Changing an antibody Fv against a DNA ligase BRCT domain

The target was the BRCT domain of DNA ligase from Haloquadratum walsbyi: TTNAPLSDLTFVFTGSLSVPRTTATTYIERHGGNATGSVSSNTDYLVIGDNPGSTKRIDAERNDVPEIDETEFTELLAEHDDTLTWPP

Starting Fv, with each chain numbered sequentially: VH: EVQLVQSGAEVKKPGSSVKVSCKASGGSFSRSSISWVRQAPGQGLEWMGVIRPGFGTANYAQKFQGRVTITADESTSTAYMELSSLRSEDTAVYYCARRPSRTEGFESPYYWGQGTLVTVSS VL: NFMLTQPHSVSESPGKTVTISCTRSSGDIGDNLVQWYQQRPGSAPTTVIYDDDKRPSGVPDRFSGSIDSSSNSASLTISGLKTEDEADYYCQSIDDDTNTWVFGGGTKLTVL

The predicted pose of the binder on its target:
Amino acid sequence: TTNAPLSDLTFVFTGSLSVPRTTATTYIERHGGNATGSVSSNTDYLVIGDNPGSTKRIDAERNDVPEIDETEFTELLAEHDDTLTWPP
Amino acid sequence: EVQLVQSGAEVKKPGSSVKVSCKASGGSFSRSSISWVRQAPGQGLEWMGVIRPGFGTANYAQKFQGRVTITADESTSTAYMELSSLRSEDTAVYYCARRPSRTEGFESPYYWGQGTLVTVSS
Amino acid sequence: NFMLTQPHSVSESPGKTVTISCTRSSGDIGDNLVQWYQQRPGSAPTTVIYDDDKRPSGVPDRFSGSIDSSSNSASLTISGLKTEDEADYYCQSIDDDTNTWVFGGGTKLTVL
Repeated sequence: TTNAPLSDLTFVFTGSLSVPRTTATTYIERHGGNATGSVSSNTDYLVIGDNPGSTKRIDAERNDVPEIDETEFTELLAEHDDTLTWPP
Repeated sequence: EVQLVQSGAEVKKPGSSVKVSCKASGGSFSRSSISWVRQAPGQGLEWMGVIRPGFGTANYAQKFQGRVTITADESTSTAYMELSSLRSEDTAVYYCARRPSRTEGFESPYYWGQGTLVTVSS
Repeated sequence: NFMLTQPHSVSESPGKTVTISCTRSSGDIGDNLVQWYQQRPGSAPTTVIYDDDKRPSGVPDRFSGSIDSSSNSASLTISGLKTEDEADYYCQSIDDDTNTWVFGGGTKLTVL
């Protein structure tokens, strides 16, 4: 069925991931979640790739947003729906 | 302790391919990233591409797209870089550079292999 | 896509201080962490500063790194220069849009 396993979840990405940024944000949106360009109090996770800059991490700390790496992101996806695969 | 040991020097003819290995020890191989960087004689560092072994996907510099293939074998903790259709300007020292996983070694530097000289001559 | 620009060469006397700049051409230098590598002649590069300002174990505290948002640059500063500091130095960052590494052109440090 068409479902939204990431519904109500908002993600911000920073740093270099295993896929291009647009691939990551499209993936989130295709599965019902939100991918935004900046961290706010509405952000559920900051996903950190290689060499992330400090701005988004500082904002995550200020807004109590958990930071997760790409491996942890994969685990998170599986917790929400075991058919979600990463990378796509 | 993180160490990267690369395969030995190679002499290749134009038009052939070379596959350089990079055996990693220390930390989680699957959760690290491994980049390949080359340096032609007298030149600066040139990034070729990266693989994250746990994800199995590689990303390549546009210059090498179509000629380079980067792979990893988790069972041997070894990354490979294969460059095809070799030309004389591909003569360089090829390095692997590894950063352990963010969870284990986000607070650690990139570590570099010793380098592998590939000479392309007729 | 951005470039990182370094001076081609710098020189200074033993005991003095040098600063090697690394200027990002577009976007914000603070968007991604900057690494600094030292390469002595005939040797592989080694990391002397990682993640903007951190020193790996074994690197003397006379090496330091910094970021200057106003000039959109990173800097490597080496105080108390020693002759063994004579090497090529490269800065490096990541371009998030293309998921690629970007190296500076390298700086040859001569200790006179």

All structures and outcomes here were model predictions, untested by experiment.

1. The first design carried heavy-chain R102->S + light-chain D31->E. R102 had no stable contact with the target, while D31 made a backbone-to-backbone hydrogen bond with target G53. For this variant, predicted affinity held about steady, and the starting design remained the parent sequence. S102 also stayed clear of the target, and E31 kept the bond, probably because it required no particular side chain.

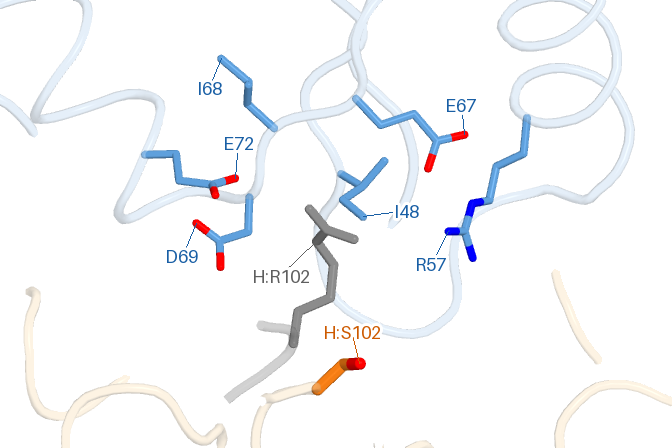
Heavy-chain R102->S is shown with the old side chain gray, the new one orange, and target residues including I48, E67 and E72 blue. Each close-up shows one of several predicted models, with close polar atoms joined by dashes; the text counts only contacts that most of the models share.

2. Next came heavy-chain R52->G + light-chain D96->S. R52 formed salt bridges with target D50 and E70 and contacted target S16 and S18; D96 paired with target R21 and bonded to the backbone of target G15. The thing to know about this pair was that it weakened the predicted interaction, and it was dropped. No reliable pose emerged, but removing salt bridges from both chains was a plausible cause.

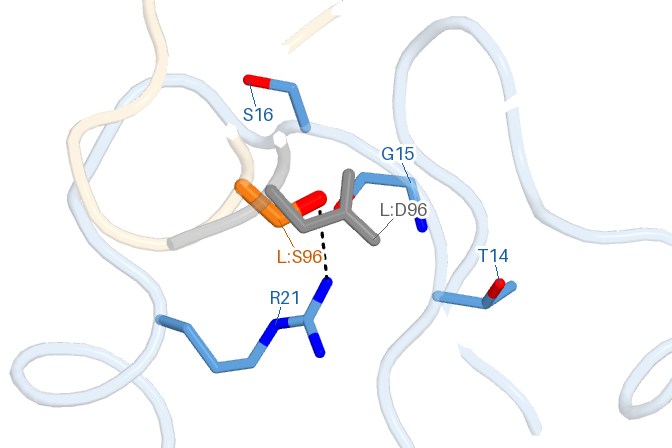
Light-chain D96->S is shown with target T14, G15, S16 and R21.

3. This design combined heavy-chain F106->D + light-chain N32->Y. F106 rested against target P52 and R57, and N32 hydrogen-bonded to the backbone of target N51. Grafting these changes onto the parent sequence left its modelled grip about the same, and they were not kept. D106 lost contact and Y32 only grazed target N51 and G53. New links from heavy-chain E107 to target R57 and light-chain G30 to target S54 may have compensated.

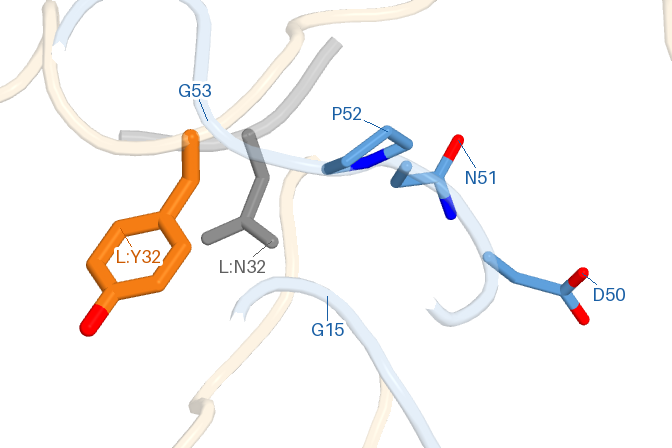
Light-chain N32->Y is shown with target N51, P52 and G53.

4. Heavy-chain F55->L + T57->E altered CDR-H2. F55 lay against target S18, E70, W86 and P87, and T57 bonded to the backbone of target S18. With the binder carrying both, its computed affinity fell, so the parent sequence stood. The complex could not be modelled confidently. Leucine may have covered the aromatic ring's site poorly, or glutamate may have been repelled by target E70.

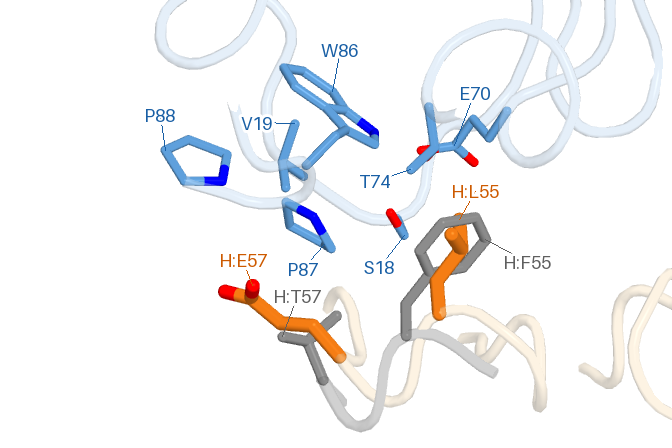
Heavy-chain F55->L + T57->E is shown with target S18, E70, W86 and P87.

5. Heavy-chain F55->K + light-chain D31->I replaced the same ring and the residue whose backbone met target G53. For this variant, predicted affinity declined, and it was discarded. Its placement was too uncertain to read contacts from, though a charged lysine seemed a poor partner for the nonpolar rings of target W86 and P87.

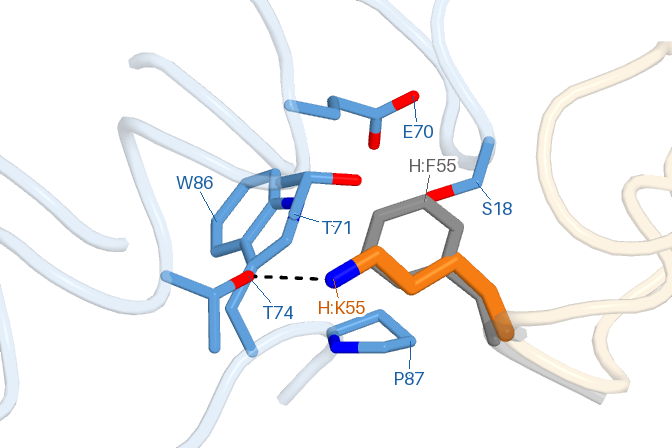
Heavy-chain F55->K is shown with target S18, E70, W86 and P87.

6. Light-chain I94->H + N99->Y altered CDR-L3. I94 sat against target S16, D50 and N51, while N99 hydrogen-bonded to target S16 and the backbone of target L17. The main finding was a weaker predicted interaction, and neither change was retained. No dependable structure resulted; the bulkier rings may have crowded the target loop around S16.

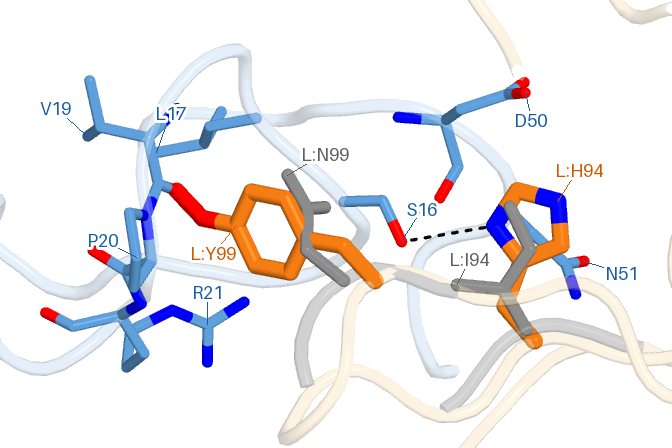
Light-chain I94->H + N99->Y is shown with target S16, L17, D50 and N51.

7. The next changes were heavy-chain R52->K + light-chain L33->A. R52 reached target S16, S18, D50 and E70; L33, in CDR-L1, leaned on target N51 and P52 and shared a backbone hydrogen bond with N51. Grafting the pair onto the parent sequence greatly improved its predicted grip, and this design became the parent sequence. K52 kept the bond to target S16 and the salt bridge to D50, and lay against L17 and S18. A33 kept its hold on target N51, and heavy-chain E107 gained a salt bridge with target R57. Slimmer side chains may have let the loops settle better, but neither change could be credited alone.

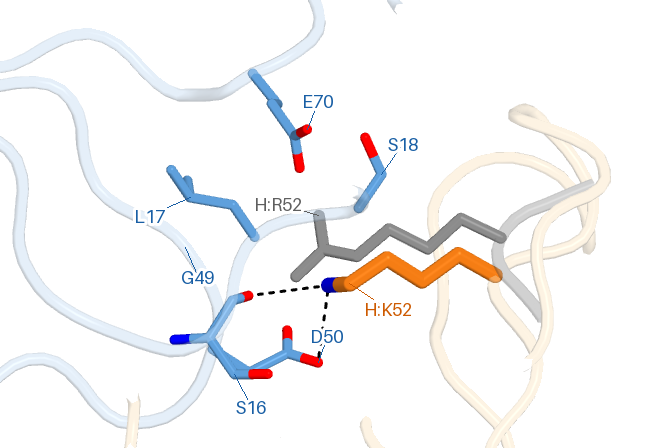
Heavy-chain R52->K is shown with target S16, L17, S18, D50 and E70.

8. Heavy-chain K52->T + F55->W replaced the lysine paired with target D50 and the ring beside target W86 and P87. Once the binder carried these, its expected affinity fell, and they were set aside. The pose shifted, neither new residue held a contact, and heavy-chain S33 lost its bond to target D50. Lost charge, added bulk or both probably displaced CDR-H2.

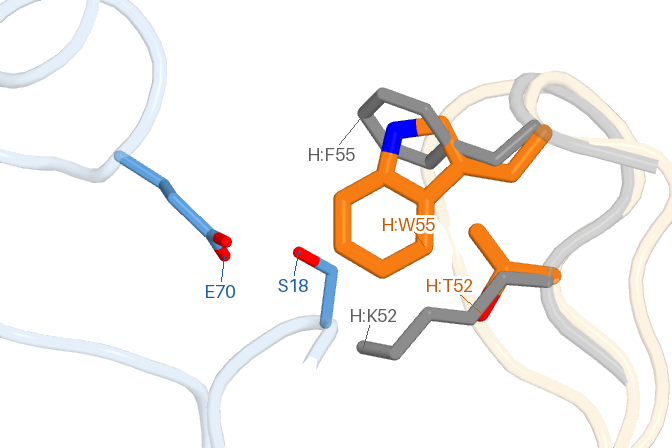
Heavy-chain K52->T + F55->W is shown with target S18 and E70, the old binder overlaid on the new pose.

9. This design carried heavy-chain K52->I + R99->K. K52 linked target D50 to the S16 loop, whereas R99, in CDR-H3, only brushed target N51. For this variant, computed affinity declined, leaving the parent sequence in place. I52 had only glancing contact with target S18 and E70, as did K99 with target D50 and N51. Isoleucine could supply neither the salt bridge nor the side-chain hydrogen bond, which likely explained the loss.

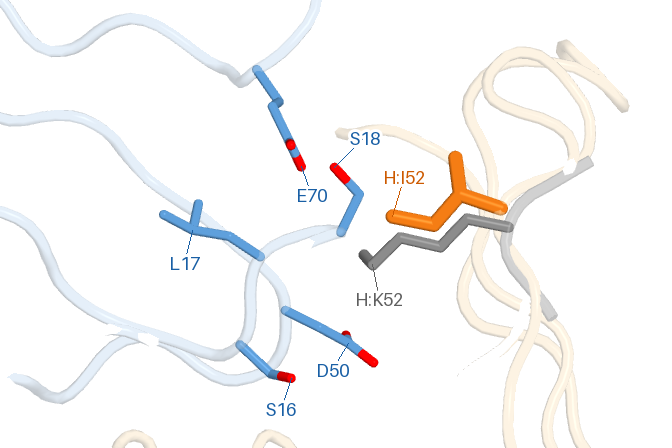
Heavy-chain K52->I is shown with target S16, S18, D50 and E70.

10. Heavy-chain K52->D + light-chain G30->D changed the partner of target D50 and a CDR-L1 glycine whose backbone bonded to target S54 and T55. The point to note was that the predicted interaction weakened, and the pair was dropped. The binder shifted and D52 lost contact, although D30 reached target T14, T55 and K56. An acid facing target D50 and E70 was presumably repelled, at a cost that new light-chain contacts did not repay.

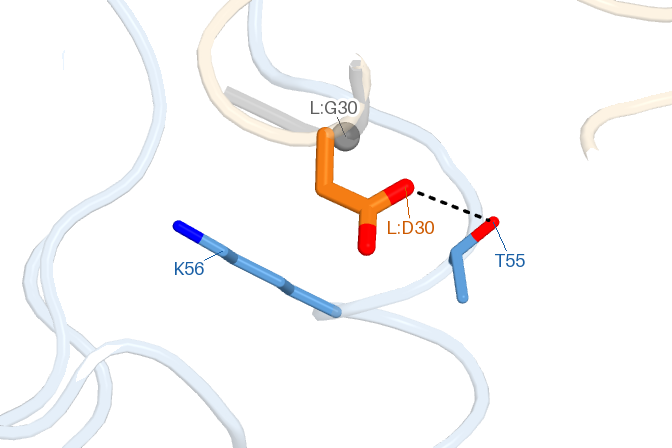
Light-chain G30->D is shown with target T55 and K56, the old binder overlaid on the new pose.

11. Light-chain A33->Y + D96->A came next. A33 touched target N51, and D96 engaged target G15 and R21. Adding these to the parent sequence loosened its modelled grip, so they were not adopted. Y33 spread across target N51, P52, S54 and R57, but A96 scarcely reached G15 and R21. Losing the salt bridge may have outweighed the added contacts, or tyrosine's bulk may itself have been unhelpful.

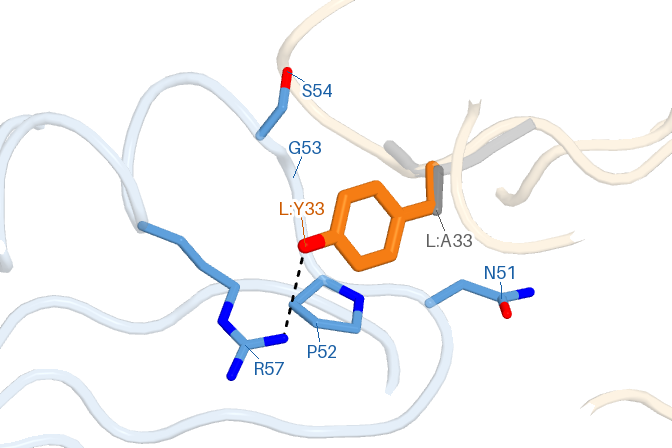
Light-chain A33->Y is shown with target N51, P52, S54 and R57.

12. Heavy-chain K52->G + R99->Y replaced the lysine between target S16 and D50 and the arginine skimming target N51. With these in the binder, predicted affinity fell sharply, and the parent sequence stayed. G52 made no lasting contact, Y99 hardly met target D50, and in the shifted pose heavy-chain F55 left target S18, E70 and P87. This suggested that the lysine helped seat its loop, although tyrosine could also have forced the move.

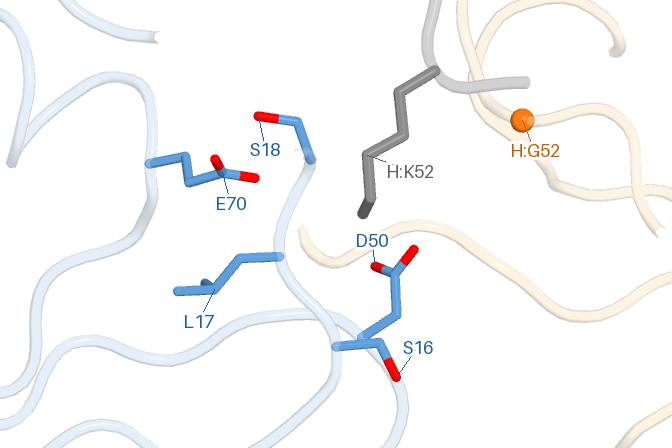
Heavy-chain K52->G is shown with target S16, S18, D50 and E70.

13. Heavy-chain K52->R + R102->K exchanged basic residues. K52 contacted target S16, L17, S18 and D50, and in this parent sequence R102 lay against target I48 and paired with target E72. For this variant, expected affinity declined, and it was not kept. R52 retained the salt bridge and added hydrogen bonds, while K102 disengaged. The lost CDR-H3 contacts offered the more visible explanation.

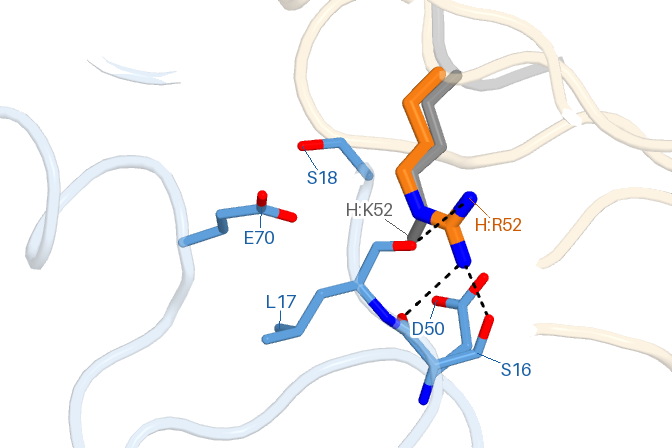
Heavy-chain K52->R is shown with target S16, L17, S18 and D50.

14. Heavy-chain K52->I + F55->W again changed the residues facing target D50 and target W86, respectively. The thing to know here was that the predicted interaction became far weaker, and the design was discarded. No trustworthy pose was found. As in design 8, an uncharged residue beside a larger ring may have unseated CDR-H2.

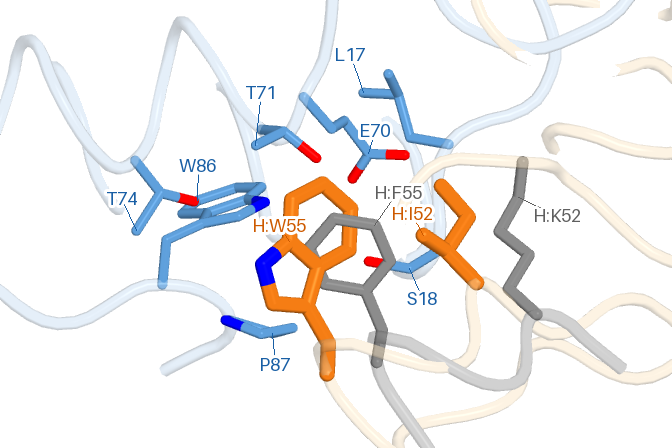
Heavy-chain K52->I + F55->W is shown with target S18, E70, W86 and P87.

15. Heavy-chain K52->R + R102->S changed the salt-bridge partners of target D50 and E72. Grafting them onto the parent sequence loosened its computed grip, and both were dropped. R52 still paired with target D50, but S102 lost contact and light-chain D96 lost its bond to target G15. The same serine had appeared harmless in design 1, when R102 was not engaged, so its cost may have depended on context. A penalty from R52 also remained possible.

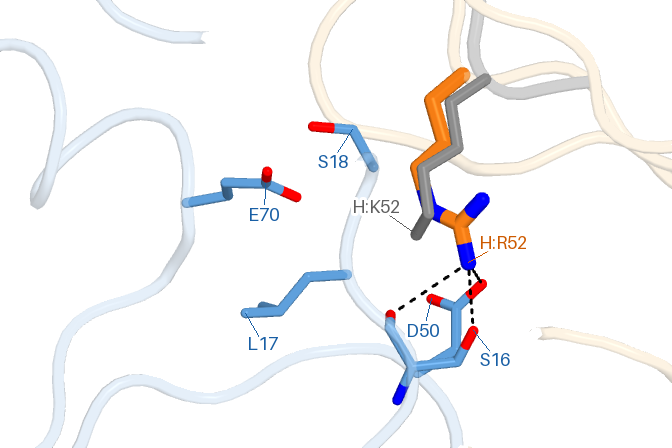
Heavy-chain K52->R is shown with target S16, S18, D50 and E70.

16. This design carried heavy-chain R31->S + R99->K. R31, in CDR-H1, formed a salt bridge with target D69 and touched target T71, while R99 grazed target N51. With both changes, the binder's predicted affinity rose, and this became the parent sequence. S31 made no stable contact, and K99 settled against target D50. Heavy-chain R102 switched from target E72 to E67, and light-chain D51 replaced heavy-chain E107 as the partner of target R57. Lysine beside an acid may have helped, but the contacts did not clearly explain the gain. Since design 9 shared K99, its decline pointed more toward I52.

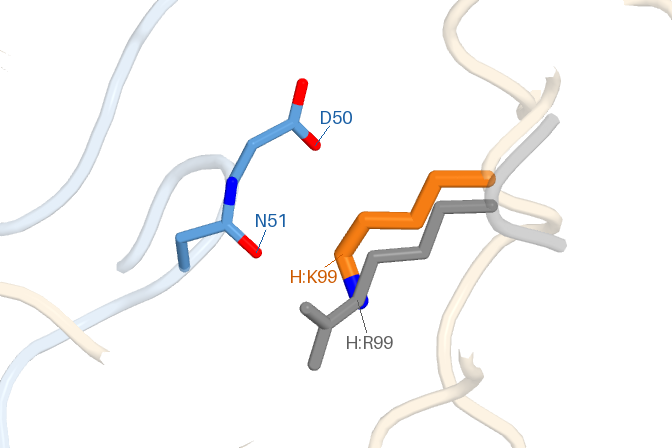
Heavy-chain R99->K is shown with target D50 and N51.

Design 16 was the best overall, carrying heavy-chain R31->S + R52->K + R99->K and light-chain L33->A. It was predicted to bind far better than the start, with moderate confidence in its modelled interface.

Final sequence: VH: EVQLVQSGAEVKKPGSSVKVSCKASGGSFSSSSISWVRQAPGQGLEWMGVIKPGFGTANYAQKFQGRVTITADESTSTAYMELSSLRSEDTAVYYCARKPSRTEGFESPYYWGQGTLVTVSS VL: NFMLTQPHSVSESPGKTVTISCTRSSGDIGDNAVQWYQQRPGSAPTTVIYDDDKRPSGVPDRFSGSIDSSSNSASLTISGLKTEDEADYYCQSIDDDTNTWVFGGGTKLTVL

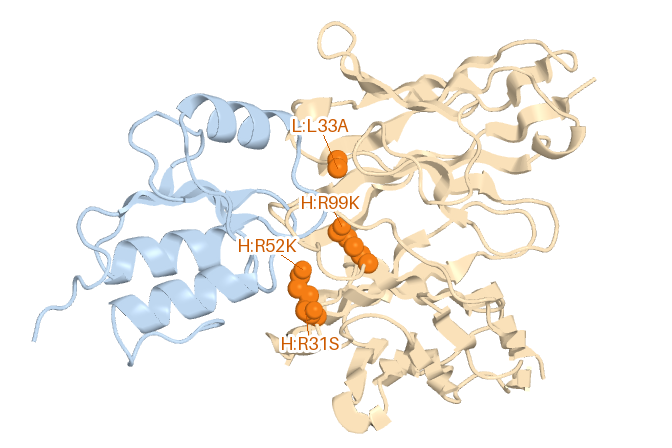
The final complex is shown with the target pale blue, the binder pale orange and side chains differing from the start as orange spheres.

The predictions favored a positive side chain at heavy-chain 52, with lysine in the best designs, reaching target D50, E70 and the S16 loop. They also favored phenylalanine at heavy-chain 55 against target W86 and P87, and arginine at heavy-chain 102 near target I48 and E67. The best design placed lysine at heavy-chain 99 beside target D50 and needed no arginine at heavy-chain 31. On the light chain, it used a small residue at 33 against target N51, aspartate at 96 opposite target R21, and I94 and N99 along target S16, while the CDR-L1 backbone bonded to target G53 through T55.

The predictions disfavored designs with a neutral or acidic residue at heavy-chain 52, a replacement for heavy-chain F55, no acid at light-chain 96, or rings at light-chain 94 and 99. Because changes always came in pairs, each single-position preference remained an inference.